Engineer: How does a binder grip a surface that mixes exposed hydrophobic side chains with charges of both signs? The target is a LytTr DNA-binding domain-containing protein from Bacteroidota.

Target: MIFKSEGFSRKLLLKDILYFESIGNDIKVALQNEFIMVPKISISELASHLQHKGFLRIHRSFIINQNQVAAISNHEALIGKISIPVGRSFREAFDHFARQFSAKRLF

Starting minibinder: MSSRKRRREEDEEDDELYRRYLRRELRGNPGALRLFEKTPYFRKVKNGDFESLNLSPRQRKRAEALYEVIQELEQ

The predicted pose of the binder on its target:
Amino acid sequence: MIFKSEGFSRKLLLKDILYFESIGNDIKVALQNEFIMVPKISISELASHLQHKGFLRIHRSFIINQNQVAAISNHEALIGKISIPVGRSFREAFDHFARQFSAKRLF
Amino acid sequence: MSSRKRRREEDEEDDELYRRYLRRELRGNPGALRLFEKTPYFRKVKNGDFESLNLSPRQRKRAEALYEVIQELEQ
Repeated sequence: MIFKSEGFSRKLLLKDILYFESIGNDIKVALQNEFIMVPKISISELASHLQHKGFLRIHRSFIINQNQVAAISNHEALIGKISIPVGRSFREAFDHFARQFSAKRLF
Repeated sequence: MSSRKRRREEDEEDDELYRRYLRRELRGNPGALRLFEKTPYFRKVKNGDFESLNLSPRQRKRAEALYEVIQELEQ
């Protein structure tokens, strides 16, 4: 996926993205060791582009990479060393993911 | 309980969870604060300049939370 950042078009592999955060009118793209700021895209528009690509919106300001989740609780998803909060309006979607996450862990 | 009172309590919980995220993010990645200082949003928030950002009330609360956490960590 191609993102415009700091005057460059940058190609990012979806597997390398940890999560997205909406900050003002911009998007923070969280990678393993750095962050990229992408101007002028809404989180709703981004979620639409990421539909069926292994990403889940769990908060009005956060989209997570489901394949990067290390642990979950009722209120948070752990990705790397960072816990991402689950918004109340997104609880149902998160619970659906959480059931699938738990079922895969113990075959 | 009225739905307005219940919604306000839920909004306060969301705000507290967001502040908890900010503390973990900024403490857990010390370079993140310096990286974001180069963006207009982050610079304006760090300097307390919220008016030029044209924020909604909800966006304003989040910007204020970020400002407060930054001040916390820089002391």

Analyst: It has to cover the oily patches while finding partners for the polar groups it buries. Every structure and outcome here is computed, not measured.

Engineer: The first mutant has E10Y and R20Y in binder helix 1, replacing residues that form salt bridges with target R88 and E76, respectively. Does that strengthen or weaken the complex?

Analyst: It is predicted to weaken it, and no reliable pose emerges. Losing charge pairs may be why, though neither change is isolated. The start remains the working design.

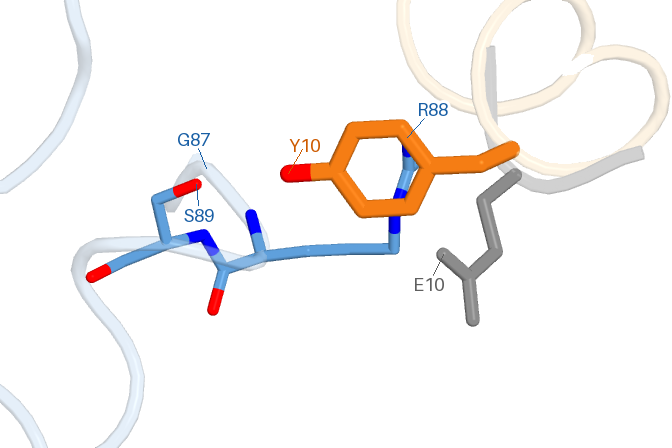
E10Y overlaid on the earlier pose near target R88, with the old side chain gray, the new orange and target residues blue. In every panel, a dashed line is a polar contact in that particular model; only those that persist from model to model count as bonds in the text.

Engineer: Binder Q59, in helix 4, grazes target G24 and N25. Does Q59F make the binder less effective?

Analyst: Yes, less effective in the prediction, with its placement uncertain. A bulky nonpolar ring probably suits this polar loop poorly.

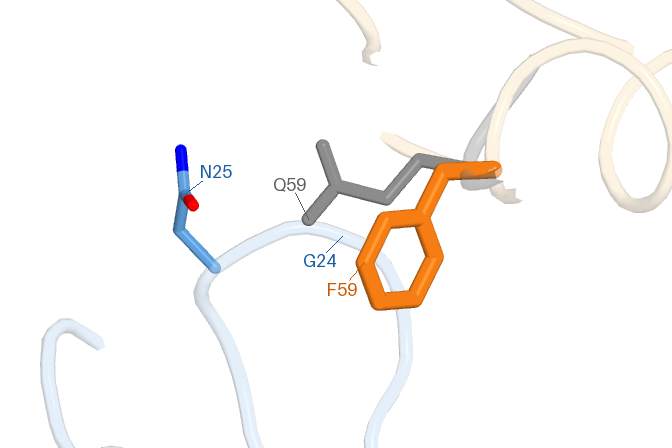
Q59F overlaid on the earlier pose beside target G24 and N25.

Engineer: Binder D14 in helix 1 pairs with target R60 and R88, while binder loop residue N29 rests against target F35. Do D14Y and N29V make it stickier?

Analyst: No, it is modelled as less sticky, without a dependable pose. Removing an acid from between arginines could explain that, but the valine may contribute.

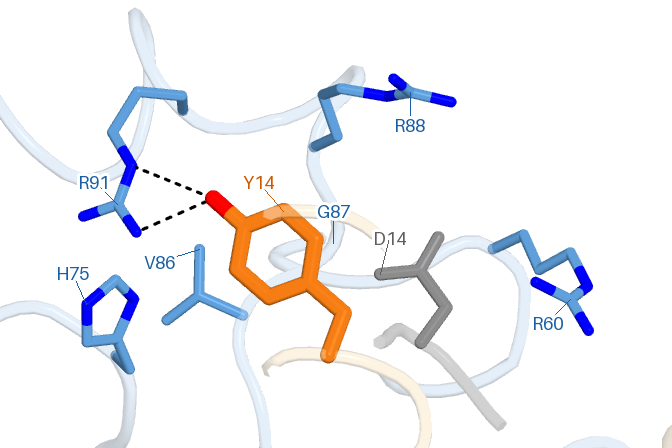
D14Y with target R60, R88 and their neighbours.

Engineer: Binder L17, in helix 1, only brushes target P85 and V86. Is the L17Q mutant worse at binding than the working design?

Analyst: No, it is predicted to be better, and becomes the working design. Glutamine lies against target P85 and hydrogen-bonds to the V86 backbone, which leucine's side chain cannot do. That plausibly helps, although nearby salt bridges also rearrange.

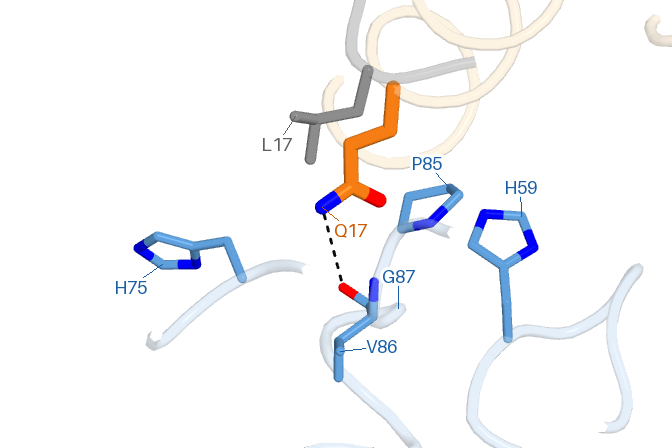
L17Q with target H75, P85 and V86.

Engineer: Binder D14 now pairs with target R60 and hydrogen-bonds to the R88 backbone. Does D14Y alone disrupt association?

Analyst: Yes, predicted association suffers severely, and no pose is trustworthy. This time the change is isolated, suggesting that a small acid fits this basic loop much better than a large ring.

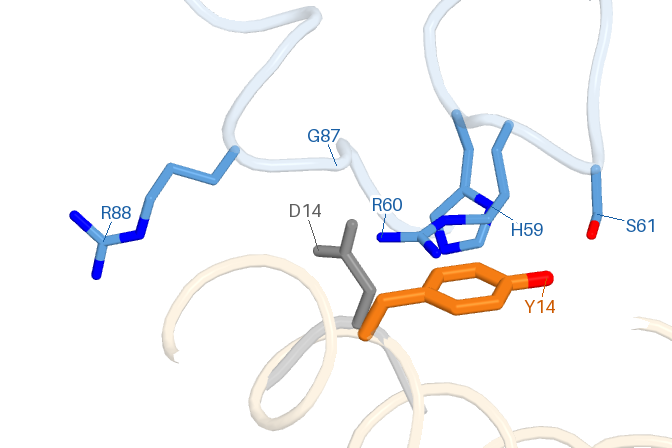
D14Y overlaid on the earlier pose near target R60 and R88.

Engineer: Binder R24 in helix 1 pairs with target E76. Binder R62 in helix 4 hydrogen-bonds to target S61, near the like-charged R60. Tell me whether R24Y with R62D leaves binding better or worse.

Analyst: Neither; computed binding is about equal, so the working design stands. Binder D62 gains a salt bridge to target R60, but binder D11 and D14 lose theirs, and Y24 finds no lasting partner. Gains and losses may cancel.

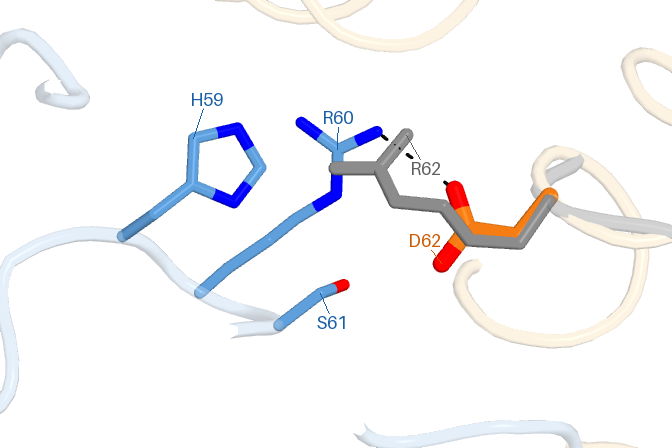
R62D with target H59, R60 and S61.

Engineer: Binder Y18, in helix 1, hydrogen-bonds to target E21 and leans on F62. Does Y18F strengthen or weaken the complex?

Analyst: It greatly weakens the modelled complex, leaving the pose unresolved. Only the hydroxyl is removed, so its bond to target E21 is probably an anchor.

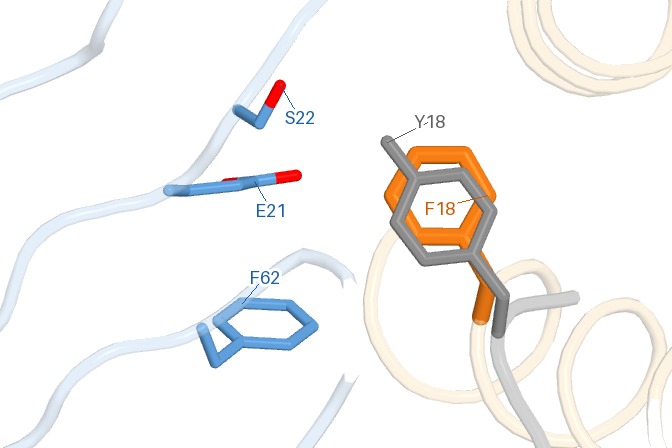
Y18F with target E21, S22 and F62.

Engineer: Does Q17P, replacing the glutamine that contacts target P85 and the V86 backbone, make the binder less effective?

Analyst: Yes, far less effective by prediction, with no credible placement. Proline cannot donate that hydrogen bond and may also distort helix 1.

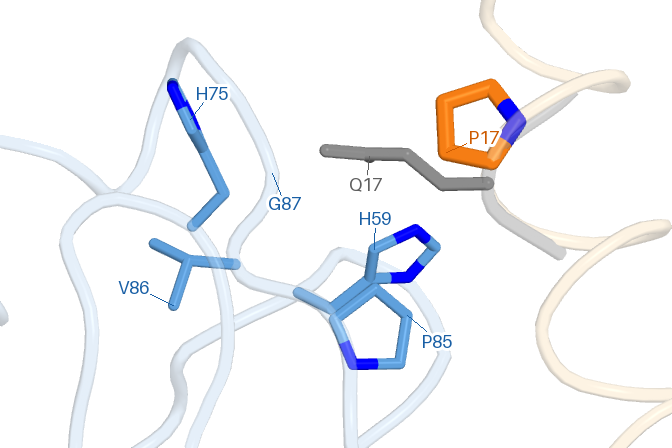
Q17P overlaid on the earlier pose near target P85 and V86.

Engineer: Binder E13 in helix 1 pairs with target R88, and binder Q59 now hydrogen-bonds to target N25 and the G24 backbone. Do E13G and Q59N make it stickier?

Analyst: No, it is expected to be much less sticky, and its pose is uncertain. Glycine may loosen the helix, while the shorter asparagine may not reach the loop. Either could be responsible.

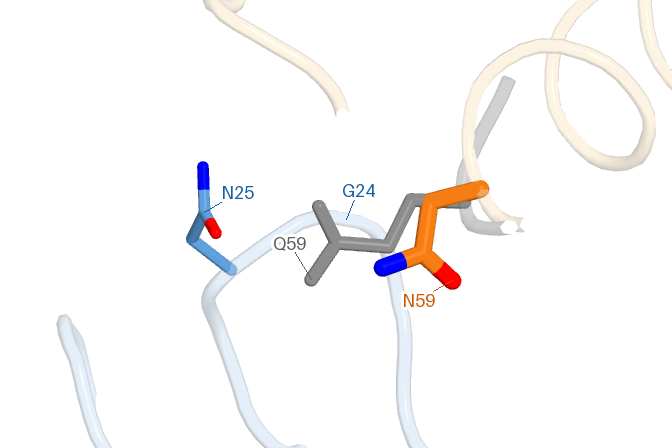
Q59N overlaid on the earlier pose beside target G24 and N25.

Engineer: Binder L35, in helix 2, sits against target F35. Is the L35Q mutant worse at binding?

Analyst: No, it is predicted to be far better, and is carried forward. Glutamine keeps that contact, reaches target E34 and hydrogen-bonds to the F35 backbone. The likely advantage is an amide that satisfies the strand's backbone while still packing.

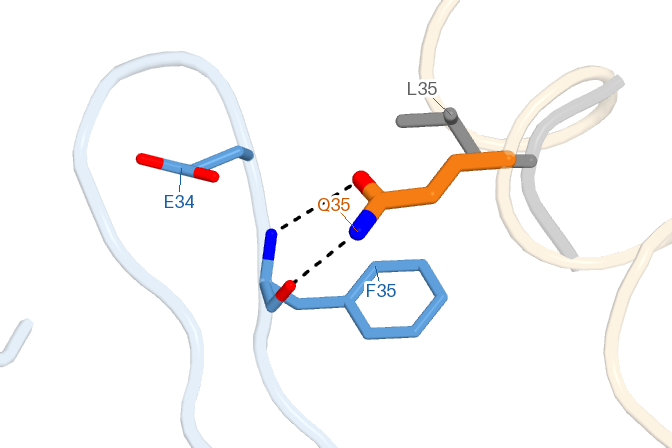
L35Q with target E34 and F35.

Engineer: Does Q35Y, replacing that glutamine against target E34 and F35, disrupt association?

Analyst: Yes, modelled association is badly disrupted. Tyrosine touches target K28, F35 and M37, but the backbone bond disappears, and binder F36 and T39 lose packing contacts. Bulk apparently cannot substitute for a well-placed amide.

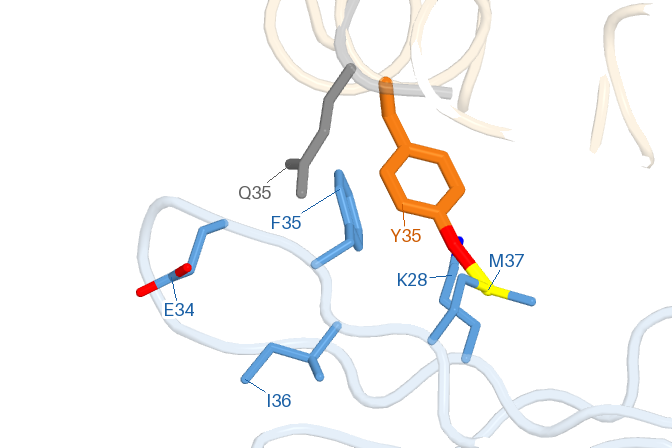
Q35Y with target K28, F35 and M37.

Engineer: Binder R20 currently has no stable partner, while R24 pairs with target E76. Tell me whether R20I with R24E leaves binding better or worse.

Analyst: Worse, as predicted here. Binder I20 remains unengaged, and E24 hydrogen-bonds to the backbone of target S83. Reversing the charge removes the salt bridge, a plausible cost, though the changes are not separated.

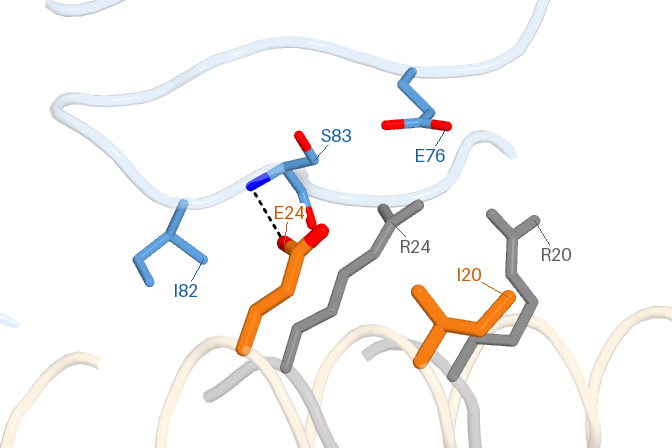
R24E and R20I with target E76, I82 and S83.

Engineer: Binder Y21, in helix 1, hydrogen-bonds to target Y19, E21 and K28 and nestles against F62 and I84. Does Y21I strengthen or weaken the complex?

Analyst: It sharply weakens the predicted complex, and no clear pose remains. Isoleucine is hydrophobic but lacks the ring and hydroxyl that seem to connect this site's oily and polar parts.

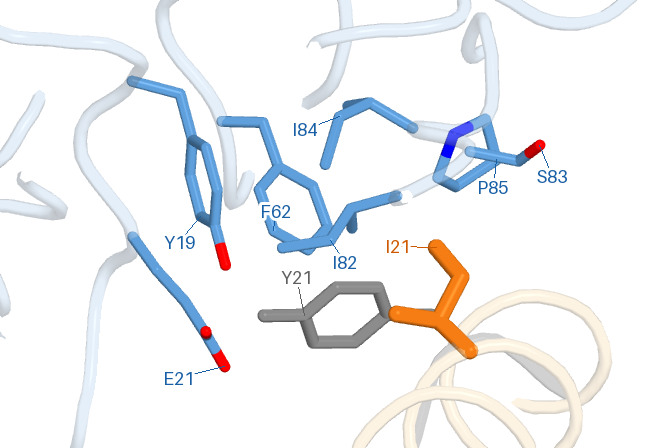
Y21I overlaid on the earlier pose among target Y19, E21, F62 and I84.

Engineer: Binder D11 in helix 1 pairs with target R60, and binder loop residue T39 touches target F35. Do D11N and T39E make it less effective?

Analyst: Yes, computed binding falls. Binder N11 merely skims target R60. Binder E39 contacts target F35 and M37 but approaches the acidic E6. Lost attraction, new repulsion or both may be responsible.

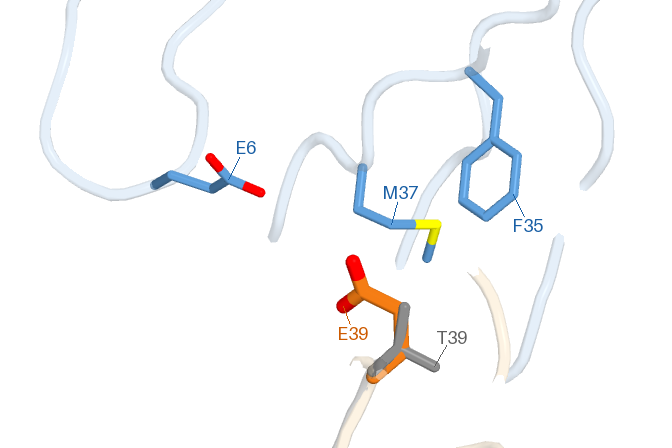
T39E with target E6, F35 and M37.

Engineer: In binder helix 1, E13 lies against target R88 in a salt bridge, and G28 has no lasting contact. Do E13K and G28A make it stickier?

Analyst: Yes, stickier in the prediction, and both are kept. Binder K13 has no steady partner, and A28 just brushes target K81 and I82. The pose shifts: binder E10 and D14 pair with target R88, and binder R20 with target E76, while binder Q17 loses its bond to target V86. The rearrangement or alanine's preference for helices might explain the gain.

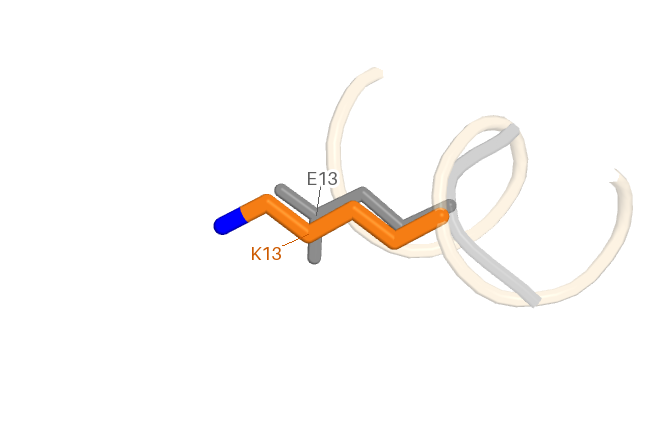
E13K, with the old binder overlaid on the new pose and no target residue near enough to draw.

Engineer: Neither binder K13 nor K46, in helix 3, steadily contacts the target. Is the mutant with K13E and K46R worse at binding?

Analyst: Yes, it is modelled as worse. Binder E13 regains its bridge to target R88, while binder D14 switches from that arginine to target R60. Restoring a salt bridge therefore need not help overall, although K46R prevents a clean attribution.

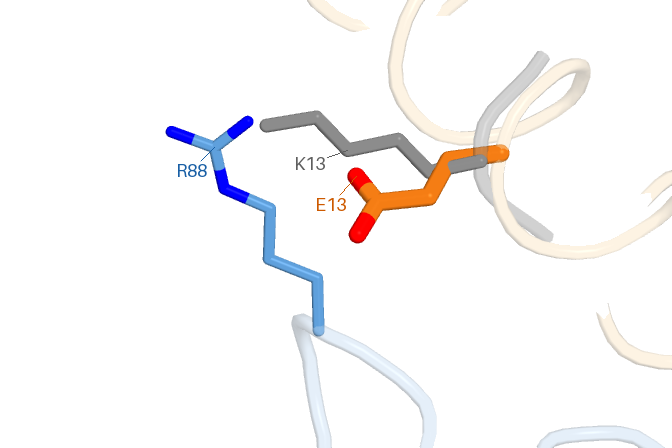
K13E near target R88, with the old binder overlaid on the new pose.

Engineer: Binder A32 in helix 2 scarcely reaches target F35, and binder loop residue N54 has no stable contact. Do A32L and N54G disrupt association?

Analyst: No, predicted association improves, and both join the working design. Leucine settles against target E34 and F35, plausibly filling space that alanine leaves open. Binder G54 stays unengaged, but could contribute through the loop's shape.

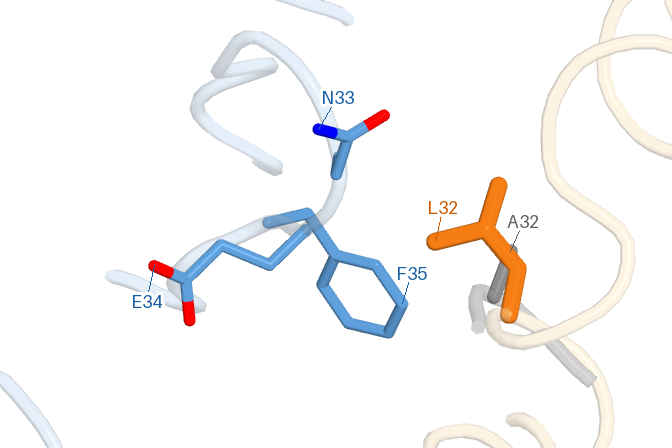
A32L with target N33, E34 and F35.

Engineer: Which design comes out best overall?

Analyst: That one, carrying E13K, L17Q, G28A, A32L, L35Q and N54G. It is predicted to bind far better than the start, with a confidently modelled interface.

Final design: MSSRKRRREEDEKDDEQYRRYLRRELRANPGLLRQFEKTPYFRKVKNGDFESLGLSPRQRKRAEALYEVIQELEQ

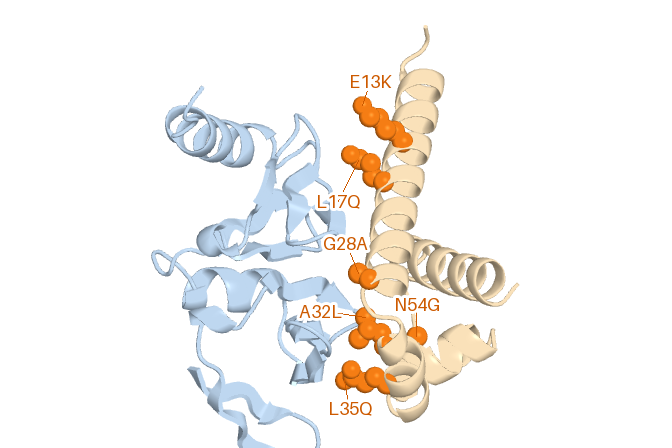
The final complex, with the target pale blue, the binder pale orange and side chains that differ from the start as orange spheres.

Engineer: What does this target want from a binder?

Analyst: The predictions favor tyrosines at binder positions 18 and 21, with rings against target F62 and hydroxyls reaching target E21. They favor glutamines at 17, 35 and 59, which in the final design combine packing with hydrogen bonds to the target backbone at H75, F35 and G24. Around target F35 and I23, they favor hydrophobic cover from binder L32, F36, Y41 and F42, though none is tested alone.

Charge pairs are more changeable, but the final pose matches binder E10 with target R88 and binder R20 with target E76. Aspartate is preferred to tyrosine at binder position 14, although it is not among the final contacts. The predictions argue against aromatic rings at 14, 35 or 59, proline at 17 and losing either central tyrosine, and more tentatively against acids at 24 or 39, near the target's own acids.